User: The target is 8-oxo-dGTP diphosphatase from Ligilactobacillus: MLKVAASVIVKDGKILAARRKAERIGGGYWEFPGGKVEANETPKQACQREVLEELGDEAEILERLKVKRHYQTPYGSLEIDFFWTRLKTFNLKHVAASEYRWLTKEELWDVDWLEASKPAVSLIAQTNLEKYDE

The starting nanobody is: EVQLLESGGGEVQPGGSLRLSCAASGFTFSDFIMSWYRQAPGKQREWVSHIRKDGITDYAESVKGRFTISRDNAKNTLYLQMSSLRAEDTAVYYCARAGVIGKIEHVVWGQGTLVTVKP

Computed backbone of the complex, before any changes:
């Protein structure tokens, strides 16, 4: 069972999307910041660690998006959690991805998301983001 | 069991062309991103190109305009058409079944096929 945690970061009615570098597997696809949940941490702790590592910022990890968590994929079994996330400074270091975009709800499907992110994107499109905005 | 068997390598003159093939078995080929990588003597393996399930392609800058990746899902075969070959293209070329589970990369490698571009 692979466990992944990812952050849906909200600012000014937009969410942050990151484009994987072309040379990576899944290069050119878009994803939320995040990564593997390690054995000694919770999914929320993984989100905090990954935001610091990938973006150079501290994060307040809020509630989990209410989407399906468990998937069987052609690549194996997956548990993935998405958390609404507020950044502390928004002074982002952009070294982990080839590109970052702040997407409005109308722009959510303007990019090609990794498959596992799509249920979260669908929920975001139907959510009033003001609750999670600063 | 998952197998990726490359063929079509060989010696060519500069400016020449080769077509590499990769026969895939043991999995549902159409469900996966397929990729080519290469490794020159004494160097790290580097990405060359990939083709997504929907047919969208991308290329390393060093090969854009000279190489064309394609797939035939009915034949479970991945191709790399190489043209305008240069000495720096000399390498072992690897077929790869690539995938992302959540955000984590998973790769299955073929055995490779040698391409030698003569000086």
């Amino acid at each position: 069972m692979l466990k992944v945690a990812a952050s849906v970061i909200v600012k000014d009615g937009k969410i942050l999307a990151a484009r994987r570098k072309a040379e990576r597997i899944g290069g050119g696809y878009w994803e939320f910041p995040g990564g593997k949940v390690e054995a000694n941490e919770t999914p929320k702790q993984a989100c905090q660690r990954e935001v610091l590592e990938e973006l150079g910022d501290e994060a307040e990890i809020l509630e989990r998006l209410k989407v399906k968590r468990h998937y069987q994929t052609p690549y194996g079994s997956l548990e993935i959690d998405f958390f609404w996330t507020r950044l502390k400074t928004f002074n982002l270091k952009h070294v982990a991805a080839s590109e970052y975009r702040w997407l409005t709800k109308e722009e959510l499907w303007d990019v090609d998301w990794l498959e596992a992110s799509k249920p979260a994107v669908s929920l975001i499109a139907q959510t009033n983001l003001e609750k999670y905005d600063e | 069991e998952v197998q990726l068997l490359e063929s079509g390598g060989g010696e060519v003159q500069p400016g020449g062309s080769l077509r590499l093939s990769c026969a895939a078995s043991g999995f549902t080929f159409s469900d996966f991103i397929m990729s080519w990588y290469r490794q020159a003597p004494g160097k790290q393996r580097e990405w060359v190109s990939h083709i997504r399930k929907d047919g969208i392609t991308d290329y390393a800058e060093s090969v854009k305009g000279r190489f064309t990746i394609s797939r035939d899902n009915a034949k479970n075969t991945l191709y790399l058409q190489m043209s305008s070959l240069r000495a720096e293209d000399t390498a072992v070329y690897y077929c790869a079944r690539a995938g992302v589970i959540g955000k984590i990369e998973h790769v299955v490698w073929g055995q490779g096929t040698l391409v030698t571009v003569k000086p």

How does it sit?

Model: Its CDR3 loop makes most of the contacts. Binder Lys103 forms a salt bridge with target Glu31, binder Glu105 pairs with target Arg20 and Arg24, and several nonpolar side chains gather around target Ile25. From CDR2, Arg52 reaches target Tyr29 and Asp112. Numbering is sequential along each chain, with no antibody scheme. All structures and outcomes here are computed, and none is confirmed by experiment.

User: What does the first round, Gly102Ser+Lys103Tyr, do?

Model: Predicted affinity falls sharply. Besides its salt bridge, the lysine hydrogen-bonds to the backbone of target Phe32. The variant cannot be placed reliably, and neither swap can be blamed alone.

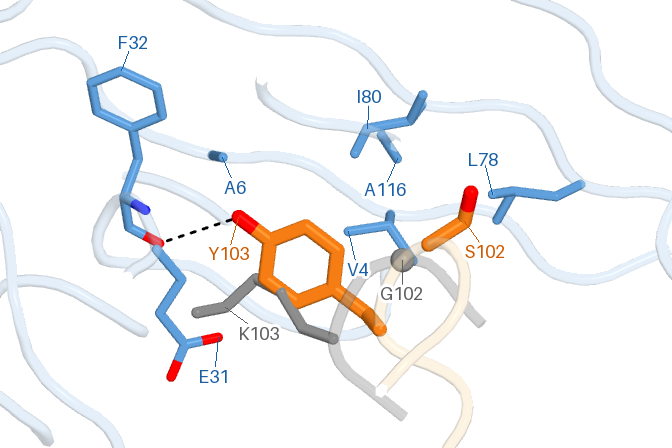
Gly102Ser+Lys103Tyr near target Val4, Glu31 and Ile80, with old side chains gray, new ones orange and target residues blue. These views use one predicted model apiece and draw its polar contacts as dashes; only those that persist from model to model count as bonds in the text.

User: And Lys103Thr?

Model: The modelled interface deteriorates. No dependable pose emerges, but threonine is neutral and probably too short to replace lysine against target Glu31.

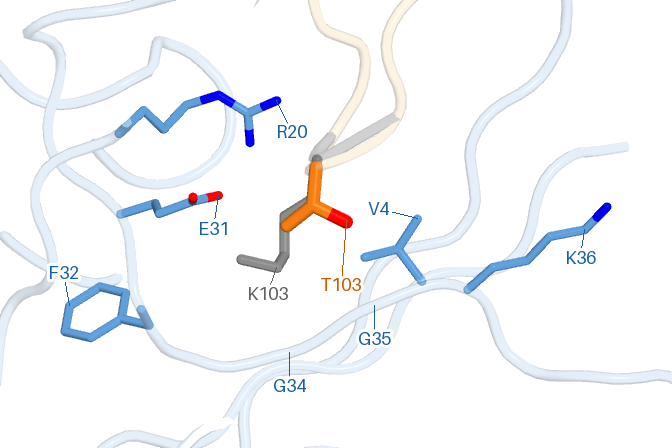
Lys103Thr beside target Glu31, Phe32 and Gly34.

User: What about Phe32Arg+Ile33Leu in CDR1?

Model: Predicted affinity falls. Binder Phe32 rests on target Pro74 and Tyr75, while binder Ile33 grazes target Gly26 and Tyr29. Losing the aromatic packing may matter, but the new contacts are uncertain.

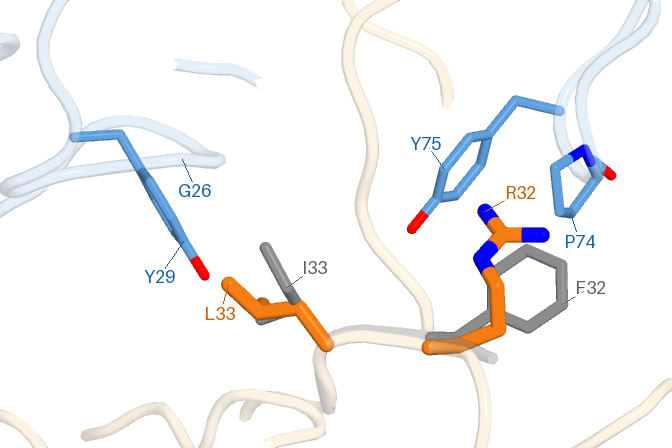
Phe32Arg+Ile33Leu laid onto the earlier pose, near target Tyr29, Pro74 and Tyr75.

User: How does Ala98Val+Val107Ile fare?

Model: The modelled interface improves, making this the current lead. Both positions touch target Ile25 before and after, so larger nonpolar side chains plausibly fit it more snugly, though their shares are unknown. A backbone hydrogen bond between binder Lys103 and target Arg20 is lost.

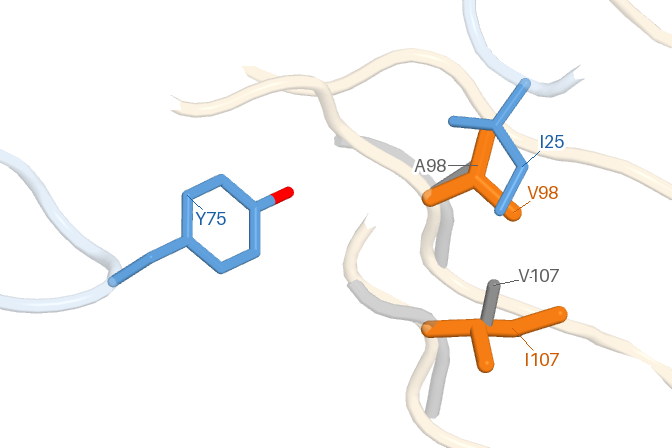
Ala98Val+Val107Ile with target Ile25 and Tyr75.

User: What does Lys103Asn+His106Val do to that lead?

Model: Predicted affinity falls. Asparagine makes hydrogen bonds with target Glu31, Gly34 and Arg20, and valine keeps histidine's contact with target Tyr75. The salt bridge disappears, which suggests neutral bonds cannot replace it, although the valine may also contribute.

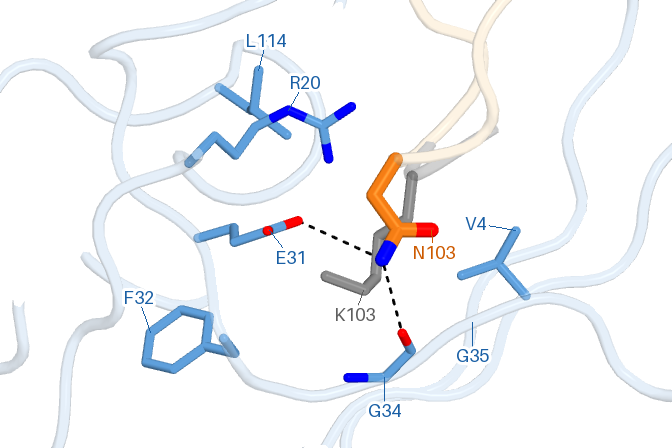
Lys103Asn among target Arg20, Glu31 and Gly34.

User: And Lys103Tyr alone?

Model: The modelled interface deteriorates greatly, leaving no trustworthy pose. Lysine runs past target Val4, Gly34 and Gly35 to Glu31, and a bulky neutral ring likely suits neither the space nor the charge.

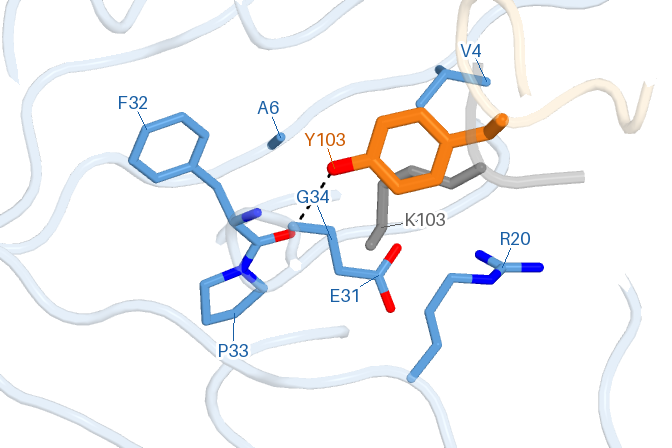
Lys103Tyr near target Val4, Glu31 and Gly34.

User: What about Gly102Ser+His106Tyr?

Model: Predicted affinity rises sharply, and both swaps join the current lead. Serine settles against target Ile80, which glycine only brushes. Tyrosine extends histidine's contact with target Tyr75 to Pro74. Nearby contacts shift too, with binder Ile101 leaving target Tyr75 and meeting Tyr71. Fuller packing may explain the gain, but neither swap is isolated.

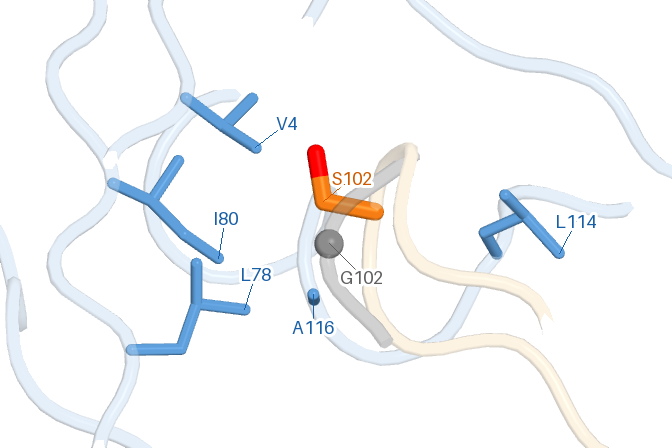
Gly102Ser among target Val4, Leu78 and Ile80.

User: How does Glu105Leu fare?

Model: Predicted affinity falls steeply. Glutamate bridges target Arg20 and Arg24 while leaning on Ile25. The variant's placement is unclear, but leucine cannot pair with those arginines, a likely cause.

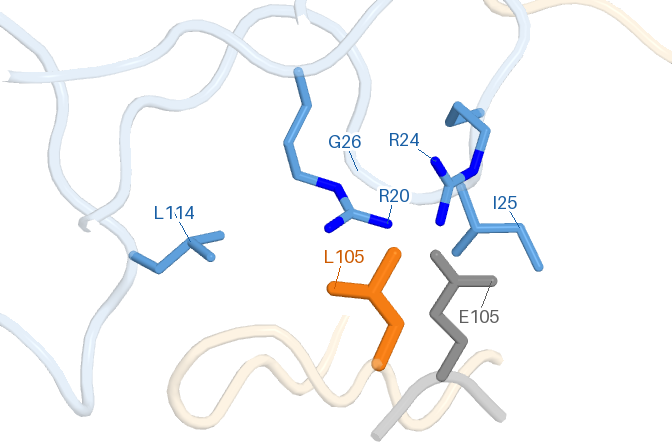
Glu105Leu beside target Arg20, Arg24 and Ile25.

User: And Ile101Tyr+Ile104Met?

Model: The modelled interface deteriorates badly, with no reliable pose. The two isoleucines cover a largely nonpolar target patch that includes Leu2, Val4, Tyr71 and Leu78. Their compact, branched shape may matter at either position or both.

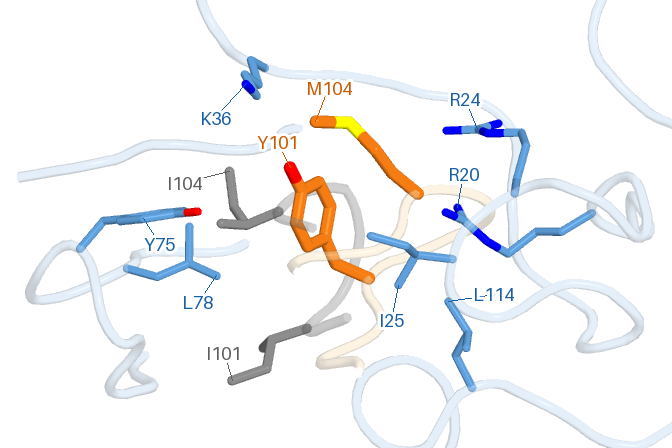
Ile101Tyr+Ile104Met laid onto the earlier pose, near target Lys36, Tyr75 and Leu78.

User: What happens with Arg52Leu+Lys103Leu?

Model: There is a large fall in predicted affinity. The replacements' contacts cannot be assigned, but removing the positive partners of both target Asp112 and Glu31 is presumably costly.

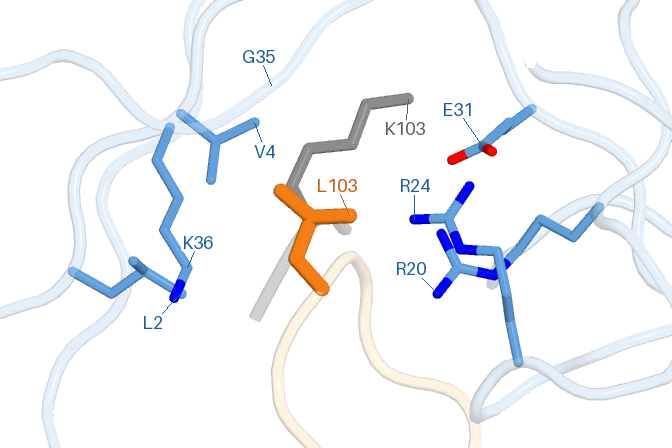
Lys103Leu near target Val4, Glu31 and Gly35.

User: And Arg52Ile by itself?

Model: Predicted affinity falls heavily, and the pose is uncertain. Arginine lies against target Tyr29, hydrogen-bonds to it and pairs with target Asp112. Isoleucine offers only packing, so reach and polar chemistry seem important here.

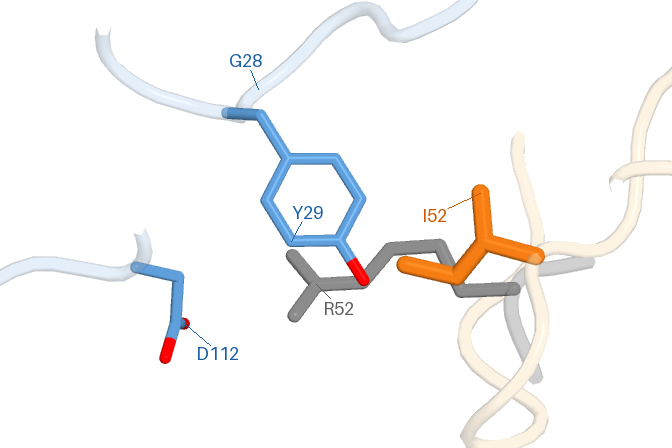
Arg52Ile beside target Gly28, Tyr29 and Asp112.

User: What does a round with Ser102Gly+Lys103Tyr give?

Model: The modelled interface deteriorates severely, without a credible pose. The swaps remove serine's side chain from target Ile80 and lysine's charge from target Glu31. Judging from Lys103Tyr alone, the tyrosine could be enough.

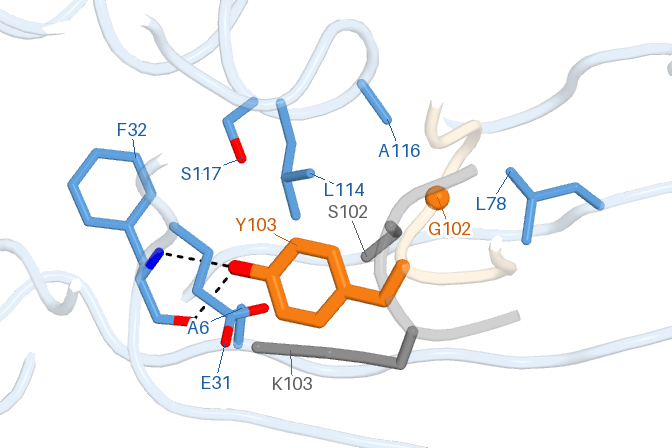
Ser102Gly+Lys103Tyr near target Glu31, Leu78 and Ala116.

User: How about Gly99Asp+Lys103Tyr?

Model: Predicted affinity again falls sharply. Binder Gly99 only skims target Ile25, and the variant cannot be positioned with confidence. With Lys103Tyr present, this says little about aspartate.

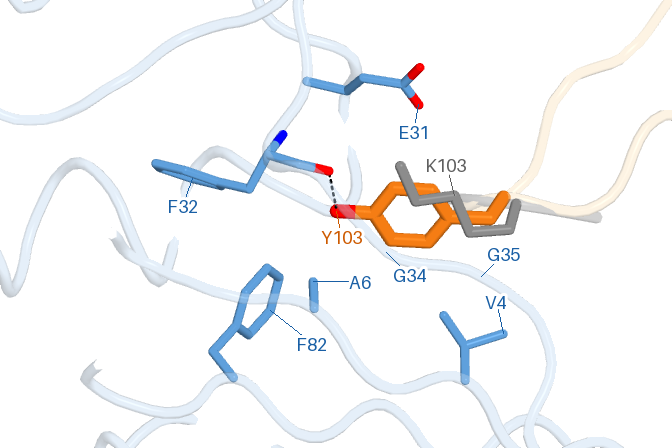
Lys103Tyr among target Val4, Glu31 and Phe82.

User: And Gly99Glu?

Model: The modelled interface improves, and this becomes the current lead. Glutamate adds a hydrogen bond to target Tyr75, as does binder Arg97. Binder Ile101 regains that tyrosine, while binder Ile104 loses it and target Leu78. Polar partners for the tyrosine plausibly outweigh the lost packing.

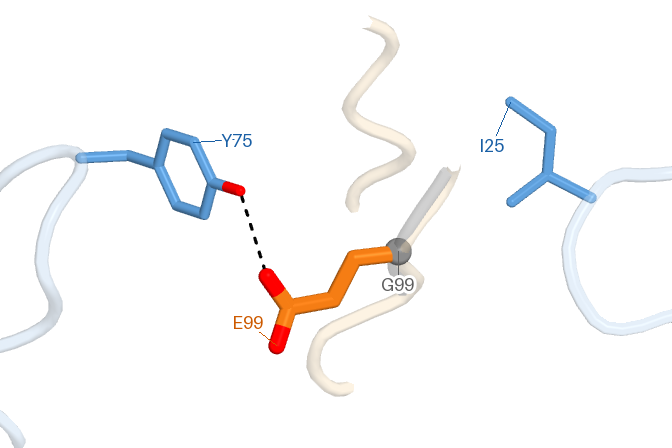
Gly99Glu with target Ile25 and Tyr75.

User: What does Val98Ala+Tyr106Leu do?

Model: Predicted affinity falls. The positions still touch target Ile25 and Tyr75 respectively, while binder Ser102 loses target Val4. Smaller side chains may cover these partners less fully, though their effects cannot be separated.

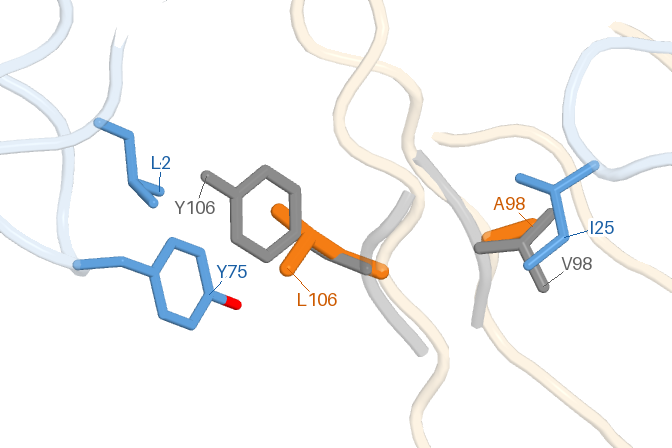
Val98Ala+Tyr106Leu near target Leu2, Ile25 and Tyr75.

User: What about Ser102His?

Model: The modelled interface deteriorates. Serine touches target Val4 and Ile80, whereas histidine meets target Tyr71, Leu78, Ile80, Phe82 and Ala116. The wider contact does not explain the decline, though crowding is possible.

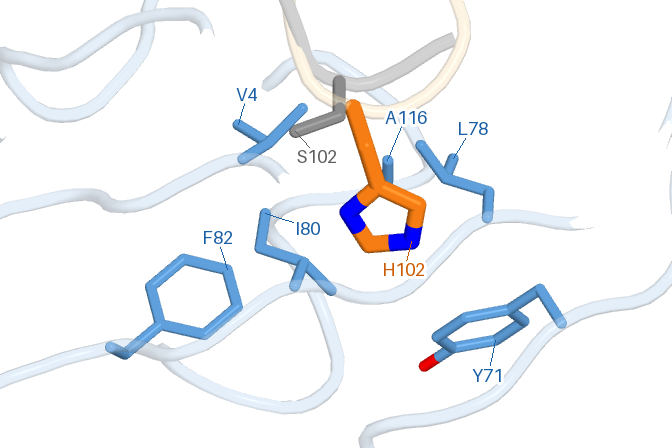
Ser102His among target Tyr71, Ile80 and Phe82.

User: And Glu99Ile?

Model: Predicted affinity falls a long way. Isoleucine touches target Tyr75 without glutamate's hydrogen bond. Binder Arg52 also loses its hydrogen bond to target Tyr29, and binder Ile101 and Ser102 lose target Tyr75 and Val4 respectively. Glutamate may therefore help seat the whole loop.

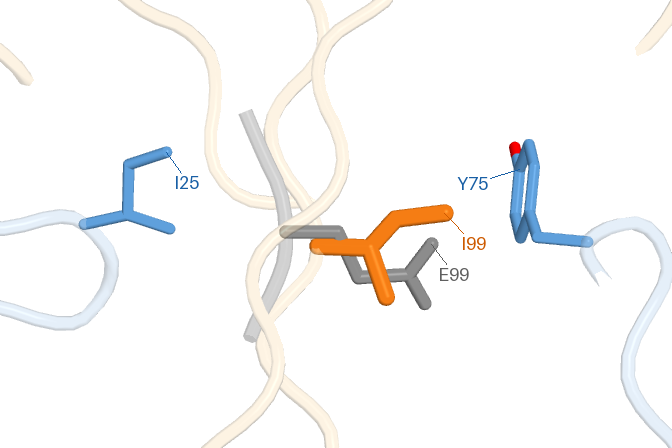
Glu99Ile beside target Ile25 and Tyr75.

User: How does Arg52Gly+Arg97Trp fare?

Model: The modelled interface deteriorates greatly, and placement becomes unreliable. The swaps remove one arginine from target Tyr29 and Asp112 and another from target Tyr75. Arg52Ile suggests the first loss could suffice, leaving tryptophan's effect unknown.

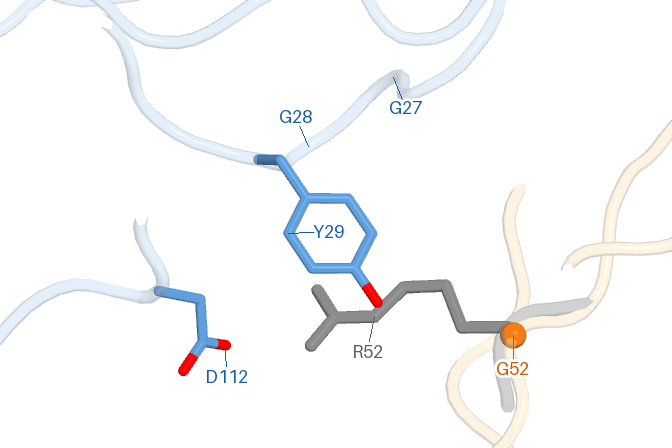
Arg52Gly laid onto the earlier pose, near target Tyr29 and Asp112.

User: Which design comes out best?

Model: The one carrying Ala98Val+Gly99Glu+Gly102Ser+His106Tyr+Val107Ile, with a confidently modelled interface and predicted affinity far above the start: EVQLLESGGGEVQPGGSLRLSCAASGFTFSDFIMSWYRQAPGKQREWVSHIRKDGITDYAESVKGRFTISRDNAKNTLYLQMSSLRAEDTAVYYCARVEVISKIEYIVWGQGTLVTVKP

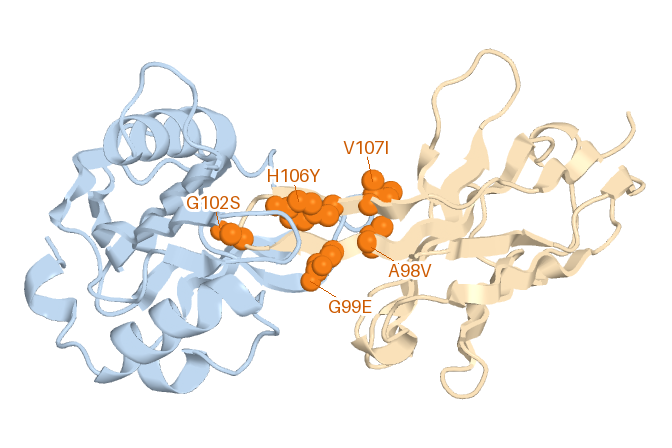
The final complex, with the target pale blue, the binder pale orange and side chains that differ from the start as orange spheres.

User: What does this target want from a binder?

Model: The predictions favor matched charges: binder Lys103 for target Glu31, binder Glu105 for target Arg20 and Arg24, and binder Arg52 for target Asp112 and neighboring Tyr29. They also favor a hydrogen-bonding glutamate at binder position 99, facing target Tyr75.

Paired swaps suggest the packing that suits the binder: Val98 and Ile107 around target Ile25, aromatic Tyr106 on target Tyr75, small Ser102 against target Ile80, and branched isoleucines at 101 and 104. The predictions argue against neutral replacements at binder positions 52, 103 and 105, isoleucine at 99 and bulky histidine at 102, even where a swap adds contacts.